# Shaping a minibinder against a Uma2 family endonuclease

An arginine on a loop stands out at this site, a charged residue among hydrophobic and uncharged polar neighbours. It belongs to our target, a Uma2 family endonuclease from Cytophagales.

Target sequence: METLVTSLSDYELERGKPMPSTVHAFIQGNLVYELKDRYRKEFTILPEINLNLPGGRPTVPDLAVYSRFEVDVRHDIIYRTDAPLITIEILSPRQNLQDLIEKTDQYFAAGVQSCWIVIPGLKAIAVYHQPGTYDFFTEASALKDRNLPIELPVSTVFG

Starting minibinder, 93 residues: MAVPIKIKVDKEDLEEAVEKYDDIVFEAEDDMYSIYYKYKDYYIIMEGKEEEDGVFLFKVYSLDKPIDEEEAKKAVEELFEELGIDDVEIEIE

Folding the sequences together gives this model.
Amino acid sequence: METLVTSLSDYELERGKPMPSTVHAFIQGNLVYELKDRYRKEFTILPEINLNLPGGRPTVPDLAVYSRFEVDVRHDIIYRTDAPLITIEILSPRQNLQDLIEKTDQYFAAGVQSCWIVIPGLKAIAVYHQPGTYDFFTEASALKDRNLPIELPVSTVFG
Amino acid sequence: MAVPIKIKVDKEDLEEAVEKYDDIVFEAEDDMYSIYYKYKDYYIIMEGKEEEDGVFLFKVYSLDKPIDEEEAKKAVEELFEELGIDDVEIEIE
């Protein structure tokens, strides 16, 4: 009766987000590529990283942007406790936008500087620069993060 | 933050009407419904569930700015006017 639904719910509860969809995966791949292609010398881009930030619950943002550091493949870290500069969340079909917005409050409280929410249905990105306040970028424009020196054409995220 | 609004509307009428608009995002997954649209100069988000046949409980809010109960209800009323749906009941919870 509840076995299959319970399994999917357990997965979602453990990771704090739903299973990815084709659209979600496509956009995530685009973002990883575009950010690394433009900024790999200044920033380290980590998709699907486990965050255990002080004062909050464990989370897994779709992408995290850190100041550049060298990853030591011989000394792995499963849970990062240092806040990224940017968290990026991509809205997926079984996820409420309100839940992602509430997640940004947790990130900001932990010291994250900008929180991006990608909204595929609108082909747009809301870039929160502080709790409750954001800049809104549509496919026709270039995203400009007011807190960090990052810009990219929004169309490259969705195309 | 979000204004709870109960909407009674024929589901097939709603689904048919929103398909005619490229600038109204309508998503349905299981019993979860989302409607995103531009109202005046800002975006309205309606997220909720069908509680029983044709009865939806939506949380209504704006991406751009906070909206109060009166503005949220007006935004929903104007949505259904644009959709051409007259047989709809809209109530703030």

Every structure here is computed, and every binding outcome is inferred from those structures, never measured. Each step is compared with the baseline, the best design so far, and its substitutions carry forward only if it comes out ahead.

## Step 1

Problem: What does M to L at position 32, on the binder's third strand, do?

Solution: It is predicted to be neutral. Neither version docks convincingly, so there are no contacts to compare.

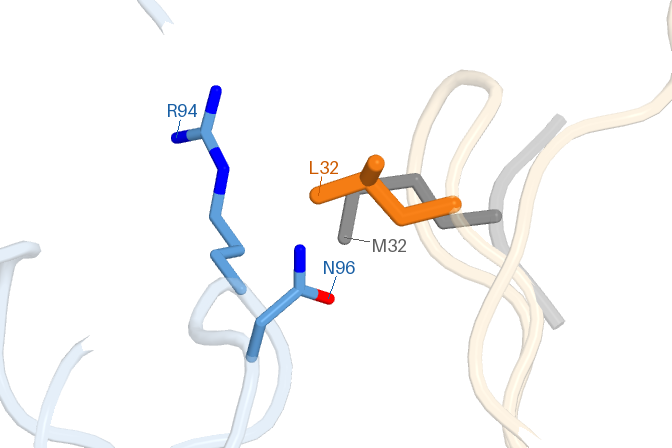
M to L at position 32, with the old side chain gray, the new one orange, and target R94 and N96 blue. In every panel, a dashed line is a polar contact in that particular model; the text counts only contacts that most of the models share.

## Step 2

Problem: How does Y to W at position 36, on the same strand, fare?

Solution: It comes out behind in the prediction. With neither design reliably placed, contacts cannot tell us why.

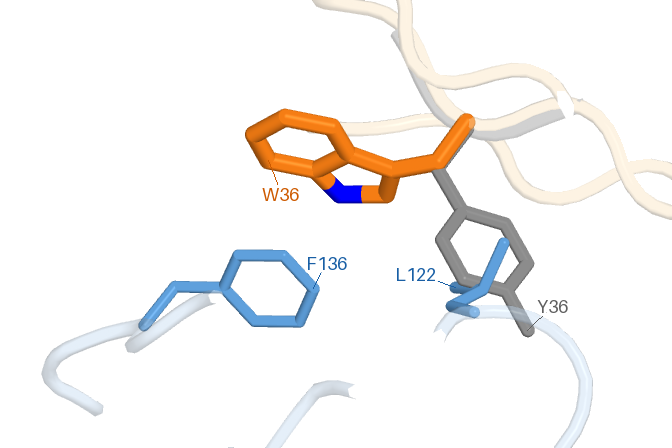
Y to W at position 36 near target L122 and F136, with the old binder overlaid on the new pose.

## Step 3

Problem: What about M to W at position 32?

Solution: This substitution is predicted to be deleterious. The binding mode remains uncertain, leaving the cause open.

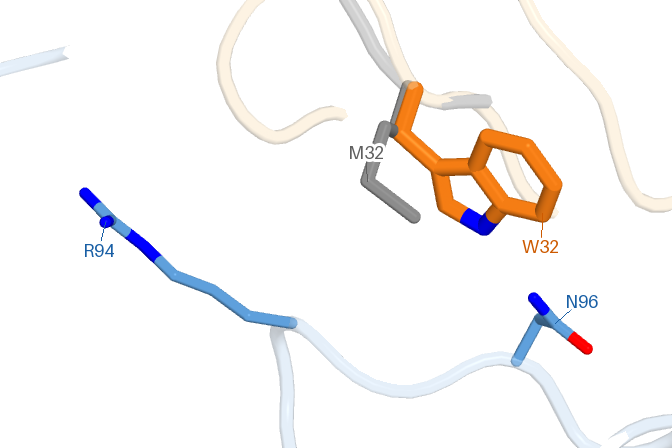
M to W at position 32, with target R94 and N96.

## Step 4

Problem: What follows from Y to W at position 61, on the fifth strand, plus D to N at position 64, in a loop?

Solution: The pair is predicted to strengthen binding and enters the baseline. A credible pose appears, with W61 against the target's helical L97 and N64 against its F136. A broader ring and the removal of a charge may both suit these hydrophobic partners, but we cannot separate their effects.

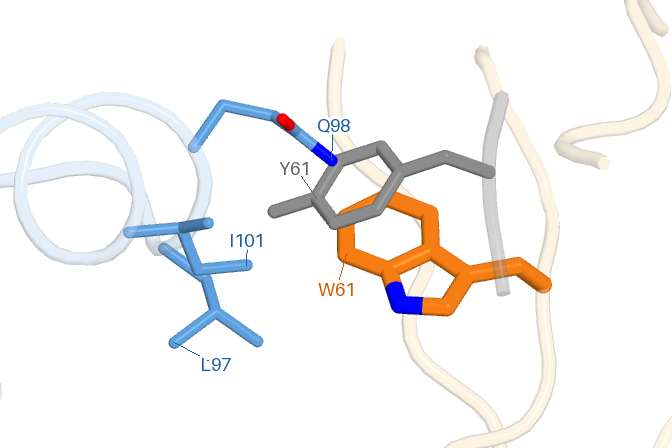
Y to W at position 61, with target L97, Q98 and I101.

## Step 5

Problem: What happens with E to L at position 47, on the fourth strand?

Solution: The variant comes out far behind in the prediction. E47 rests against target N96 and L97 and hydrogen-bonds to the backbone of L97 and Q98. Leucine's side chain cannot make such bonds, which may be why docking becomes uncertain.

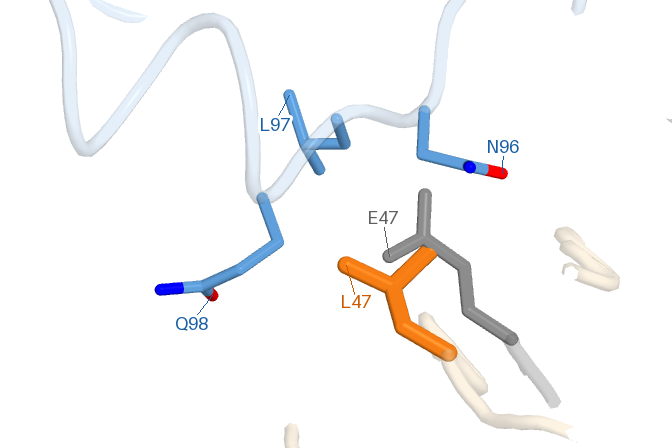
E to L at position 47, with target N96, L97 and Q98.

## Step 6

Problem: And Y to W at position 43, also on the fourth strand?

Solution: It is predicted to weaken binding greatly. Y43 lies against target L122, F136 and T138, whereas W43 leaves no dependable pose. Perhaps the larger ring does not fit.

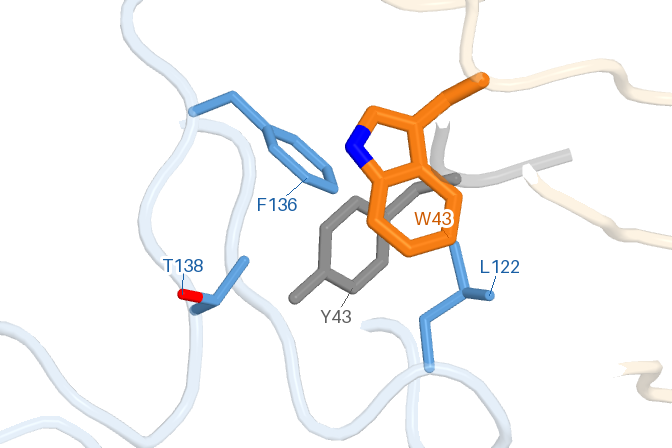
Y to W at position 43, with target L122, F136 and T138.

## Step 7

Problem: What if Y to D at position 36 accompanies E to L at position 47?

Solution: Together they are predicted to be strongly deleterious. The defined pose is lost, including Y36's packing against target L91 and L122 and E47's backbone bonds. Since L47 alone does similar damage, the effect of D36 is unknown.

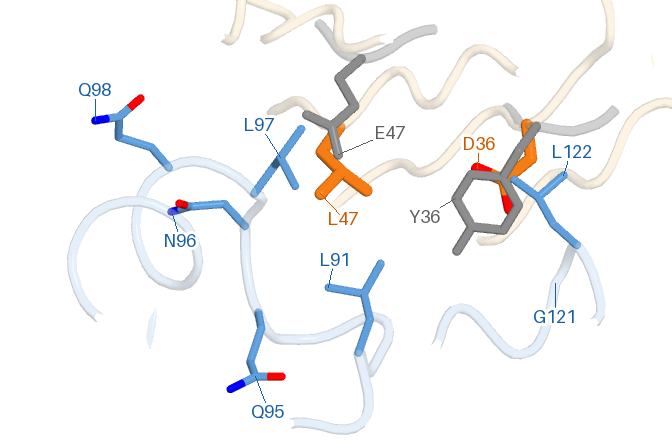
Y to D at position 36 and E to L at position 47, with target residues including L91, N96, L97 and L122.

## Step 8

Problem: How do E to H at position 29, on the second strand, and Y to H at position 37, on the third, fare?

Solution: They come out about level in the prediction. H29 trades a salt bridge with target R94 for a hydrogen bond to its backbone, possibly an even exchange. Position 37 only grazes target L122 either way, and binder M32 gains packing against target N96.

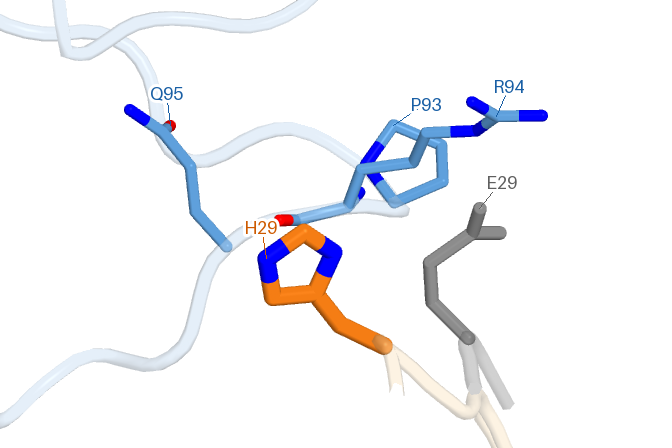
E to H at position 29, with target P93, R94 and Q95.

## Step 9

Problem: What does I to T at position 45, on the fourth strand, change?

Solution: The predicted effect is neutral. I45 sits against target L97, which the smaller threonine scarcely reaches, suggesting that this contact matters little.

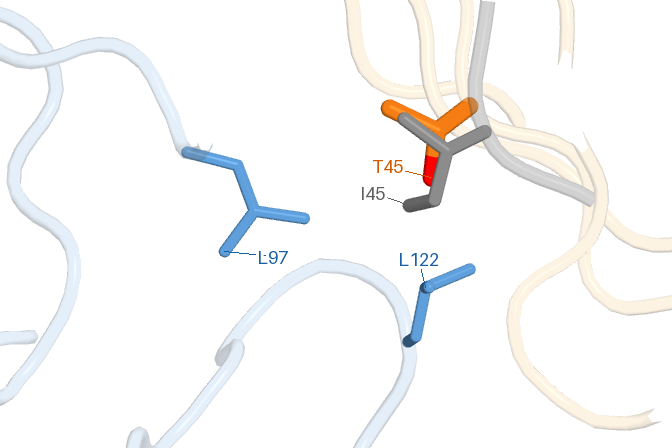
I to T at position 45, with target L97 and L122.

## Step 10

Problem: What about Y to W at position 37 with Y to F at position 43?

Solution: Predicted binding weakens sharply. Y37 only brushes target L122, while Y43 meets L122, F136 and T138; the variant has no reliable placement. The missing hydroxyl at 43, the added bulk at 37, or both could be responsible.

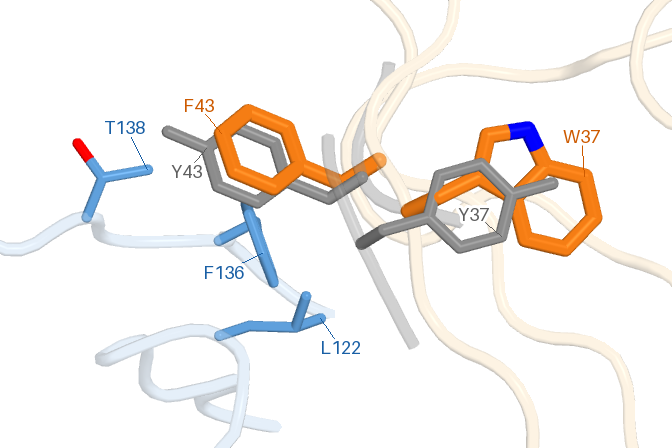
Y to W at position 37 and Y to F at position 43, with target L122, F136 and T138.

## Step 11

Problem: How does M to L at position 32 fare on the present baseline?

Solution: It is predicted to be beneficial and is kept. M32 skims target N96, whereas L32 settles against R94, Q95 and N96. Binder E29 gains target P93, Y36 gains I119, and D30 forms a salt bridge with R94, although I45 loses L97 and E47 loses its bond to Q98.

Branched leucine may fit this loop better. The same substitution is neutral in step 1, so its value probably depends on an established pose.

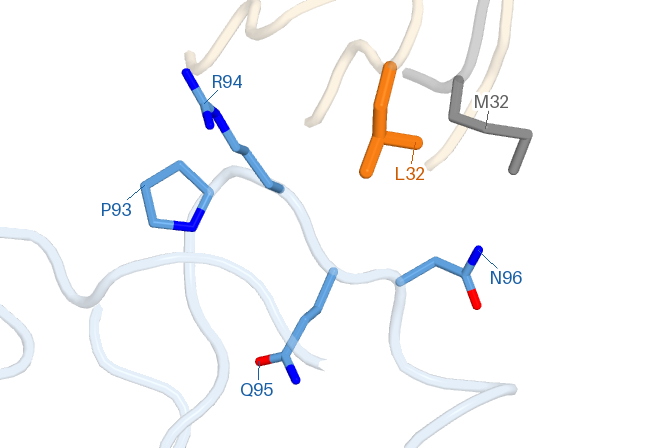
M to L at position 32, with target P93, R94, Q95 and N96.

## Step 12

Problem: What follows from Y to L at position 43 plus K to Y at position 59, the latter on the fifth strand?

Solution: The prediction puts this pair far behind, and docking becomes unreliable. K59 has no consistent target contact, so losing Y43's ring against target L122, F136 and T138 is the likelier cause, though it is not isolated.

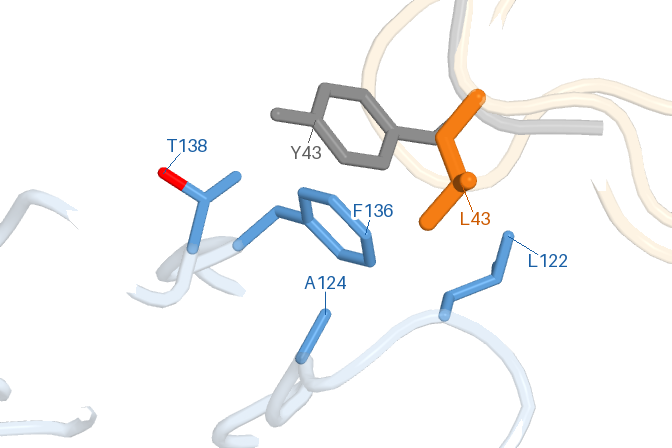
Y to L at position 43, overlaid on the earlier design's pose, with target L122, A124, F136 and T138.

## Step 13

Problem: What does L to M at position 63, in a binder loop, do?

Solution: It comes out ahead in the prediction and joins the baseline. M63 retains leucine's packing against target L97, L122 and F136 and its backbone hydrogen bond to Y134, while adding packing against I119 and Y134. The longer, flexible chain may fill this hydrophobic patch better. Meanwhile, binder I45 gains target I119 and L122, and W61 loses I101.

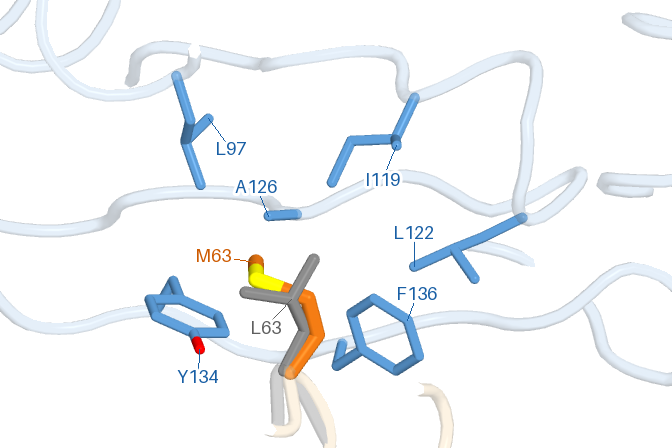
L to M at position 63, with target L97, I119, L122, Y134 and F136.

## Step 14

Problem: What about E to Y at position 29 with D to G at position 30, in the adjoining loop?

Solution: The combination is predicted to be neutral. The salt bridges from E29 and D30 to target R94 disappear, and G30 finds no lasting partner. Y29 loses target P93 but packs against and hydrogen-bonds to R94, which may compensate.

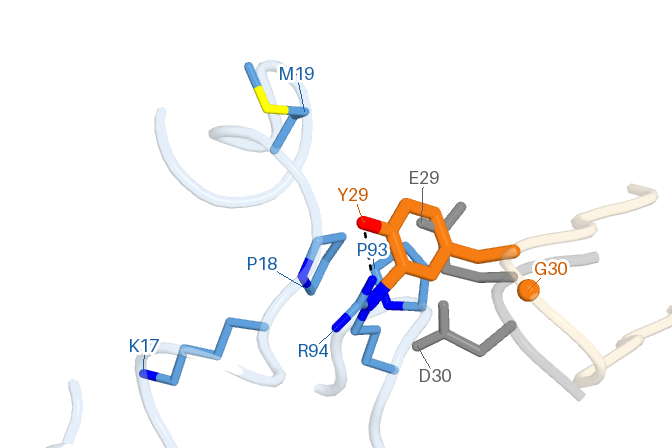
E to Y at position 29 and D to G at position 30, with target residues including P93 and R94.

## Step 15

Problem: And D to E at position 30?

Solution: Predicted binding is about unchanged. Either acid forms a salt bridge with target R94, so the extra length seems unimportant.

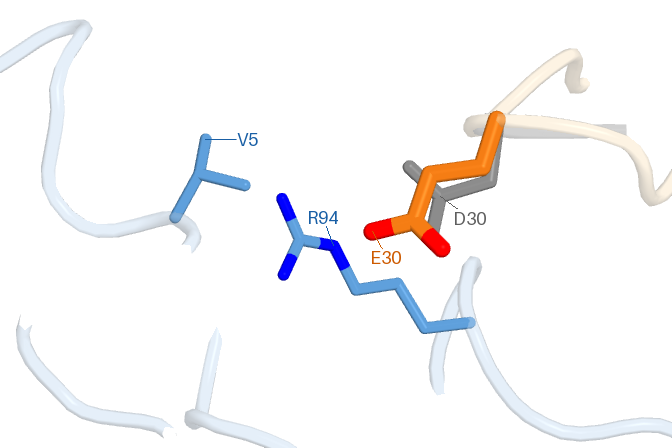
D to E at position 30, with target V5 and R94.

## Step 16

Problem: What happens with E to Q at position 47?

Solution: It is predicted to strengthen binding greatly, giving a new baseline. Q47 keeps glutamate's contact with target N96 and its bond to the L97 backbone, and adds a bond to the Q95 backbone. An amide donates as well as accepts hydrogen bonds, and is less costly to bury than a charge. That could explain why glutamine outdoes glutamate while nonpolar leucine fares so poorly. Nearby, binder D30 gains packing against target R94 as E29 loses its salt bridge.

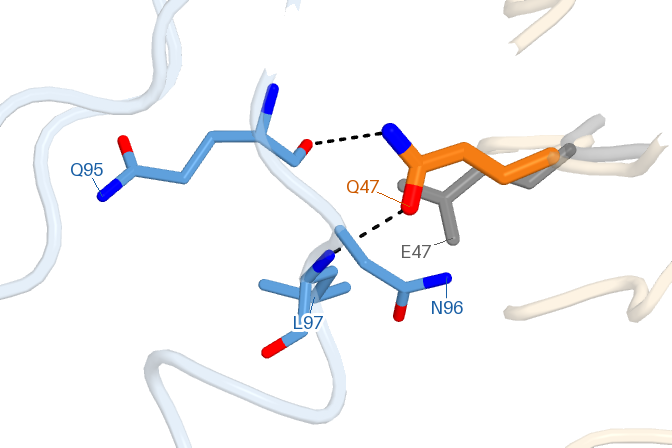
E to Q at position 47, with target Q95, N96 and L97.

## Step 17

Problem: How do E to Y at position 29 and, on the third strand, S to T at position 34 fare?

Solution: They come out roughly even in the prediction. Y29 keeps E29's contacts with target P93 and R94, and neither residue at 34 steadily engages the target. Target L97 gains binder I45 but loses M63, and binder D30 stops packing against R94.

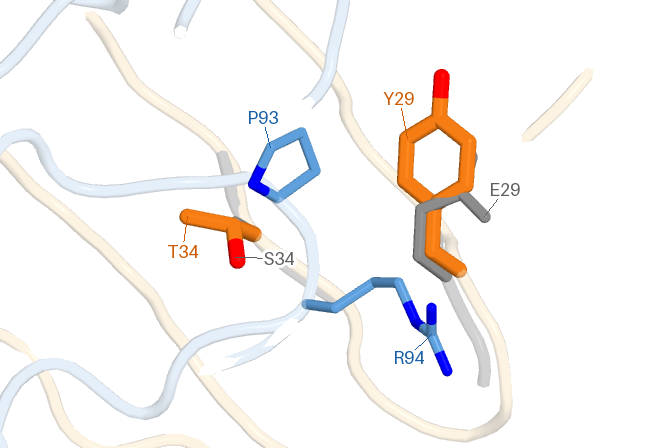
E to Y at position 29 and S to T at position 34, with target P93 and R94.

## Step 18

Problem: What does E to Y at position 29 do alone?

Solution: It is predicted to be neutral. Y29 keeps the contact with target P93, but neither it nor D30 now packs against R94, a loss that appears tolerable.

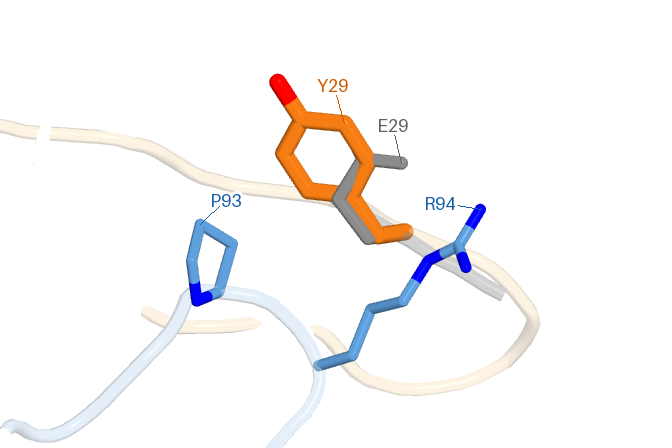
E to Y at position 29, with target P93 and R94.

## What this target wants

The best design, from step 16, comes out far ahead of the start in the prediction, with a confidently modelled interface. It carries L32, Q47, W61, M63 and N64.

Final sequence: MAVPIKIKVDKEDLEEAVEKYDDIVFEAEDDLYSIYYKYKDYYIIMQGKEEEDGVFLFKVWSMNKPIDEEEAKKAVEELFEELGIDDVEIEIE

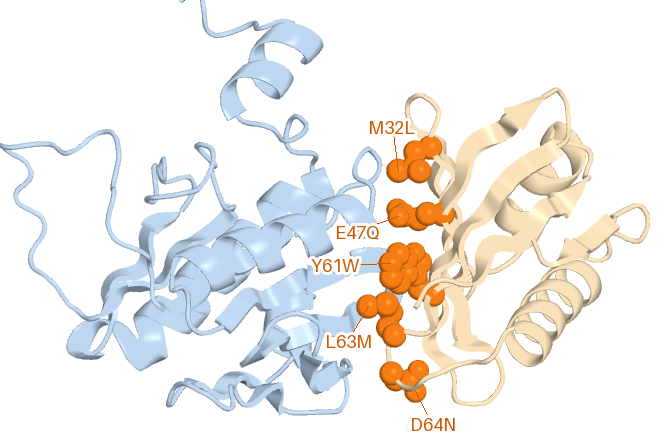
The final complex, with the target pale blue, the binder pale orange, and side chains that differ from the start as orange spheres.

Along the target's R94 loop, the predictions favor leucine at binder position 32 and, above all, a neutral amide at 47 that hydrogen-bonds to the backbone. Positions 29 and 30 are tolerant, and their salt bridges appear replaceable.

Against the target's hydrophobic L97, I119, L122 and F136, they favor flexible methionine at 63, with W61 and N64 supported only as a pair. Binder Y36, Y43 and I45 also cover this surface.

The predictions argue against leucine at 47 and against replacing Y43: every design without that tyrosine falls far behind, though only tryptophan is tested alone. Tryptophan at 32 or 36 is also disfavored, at least before a pose is established.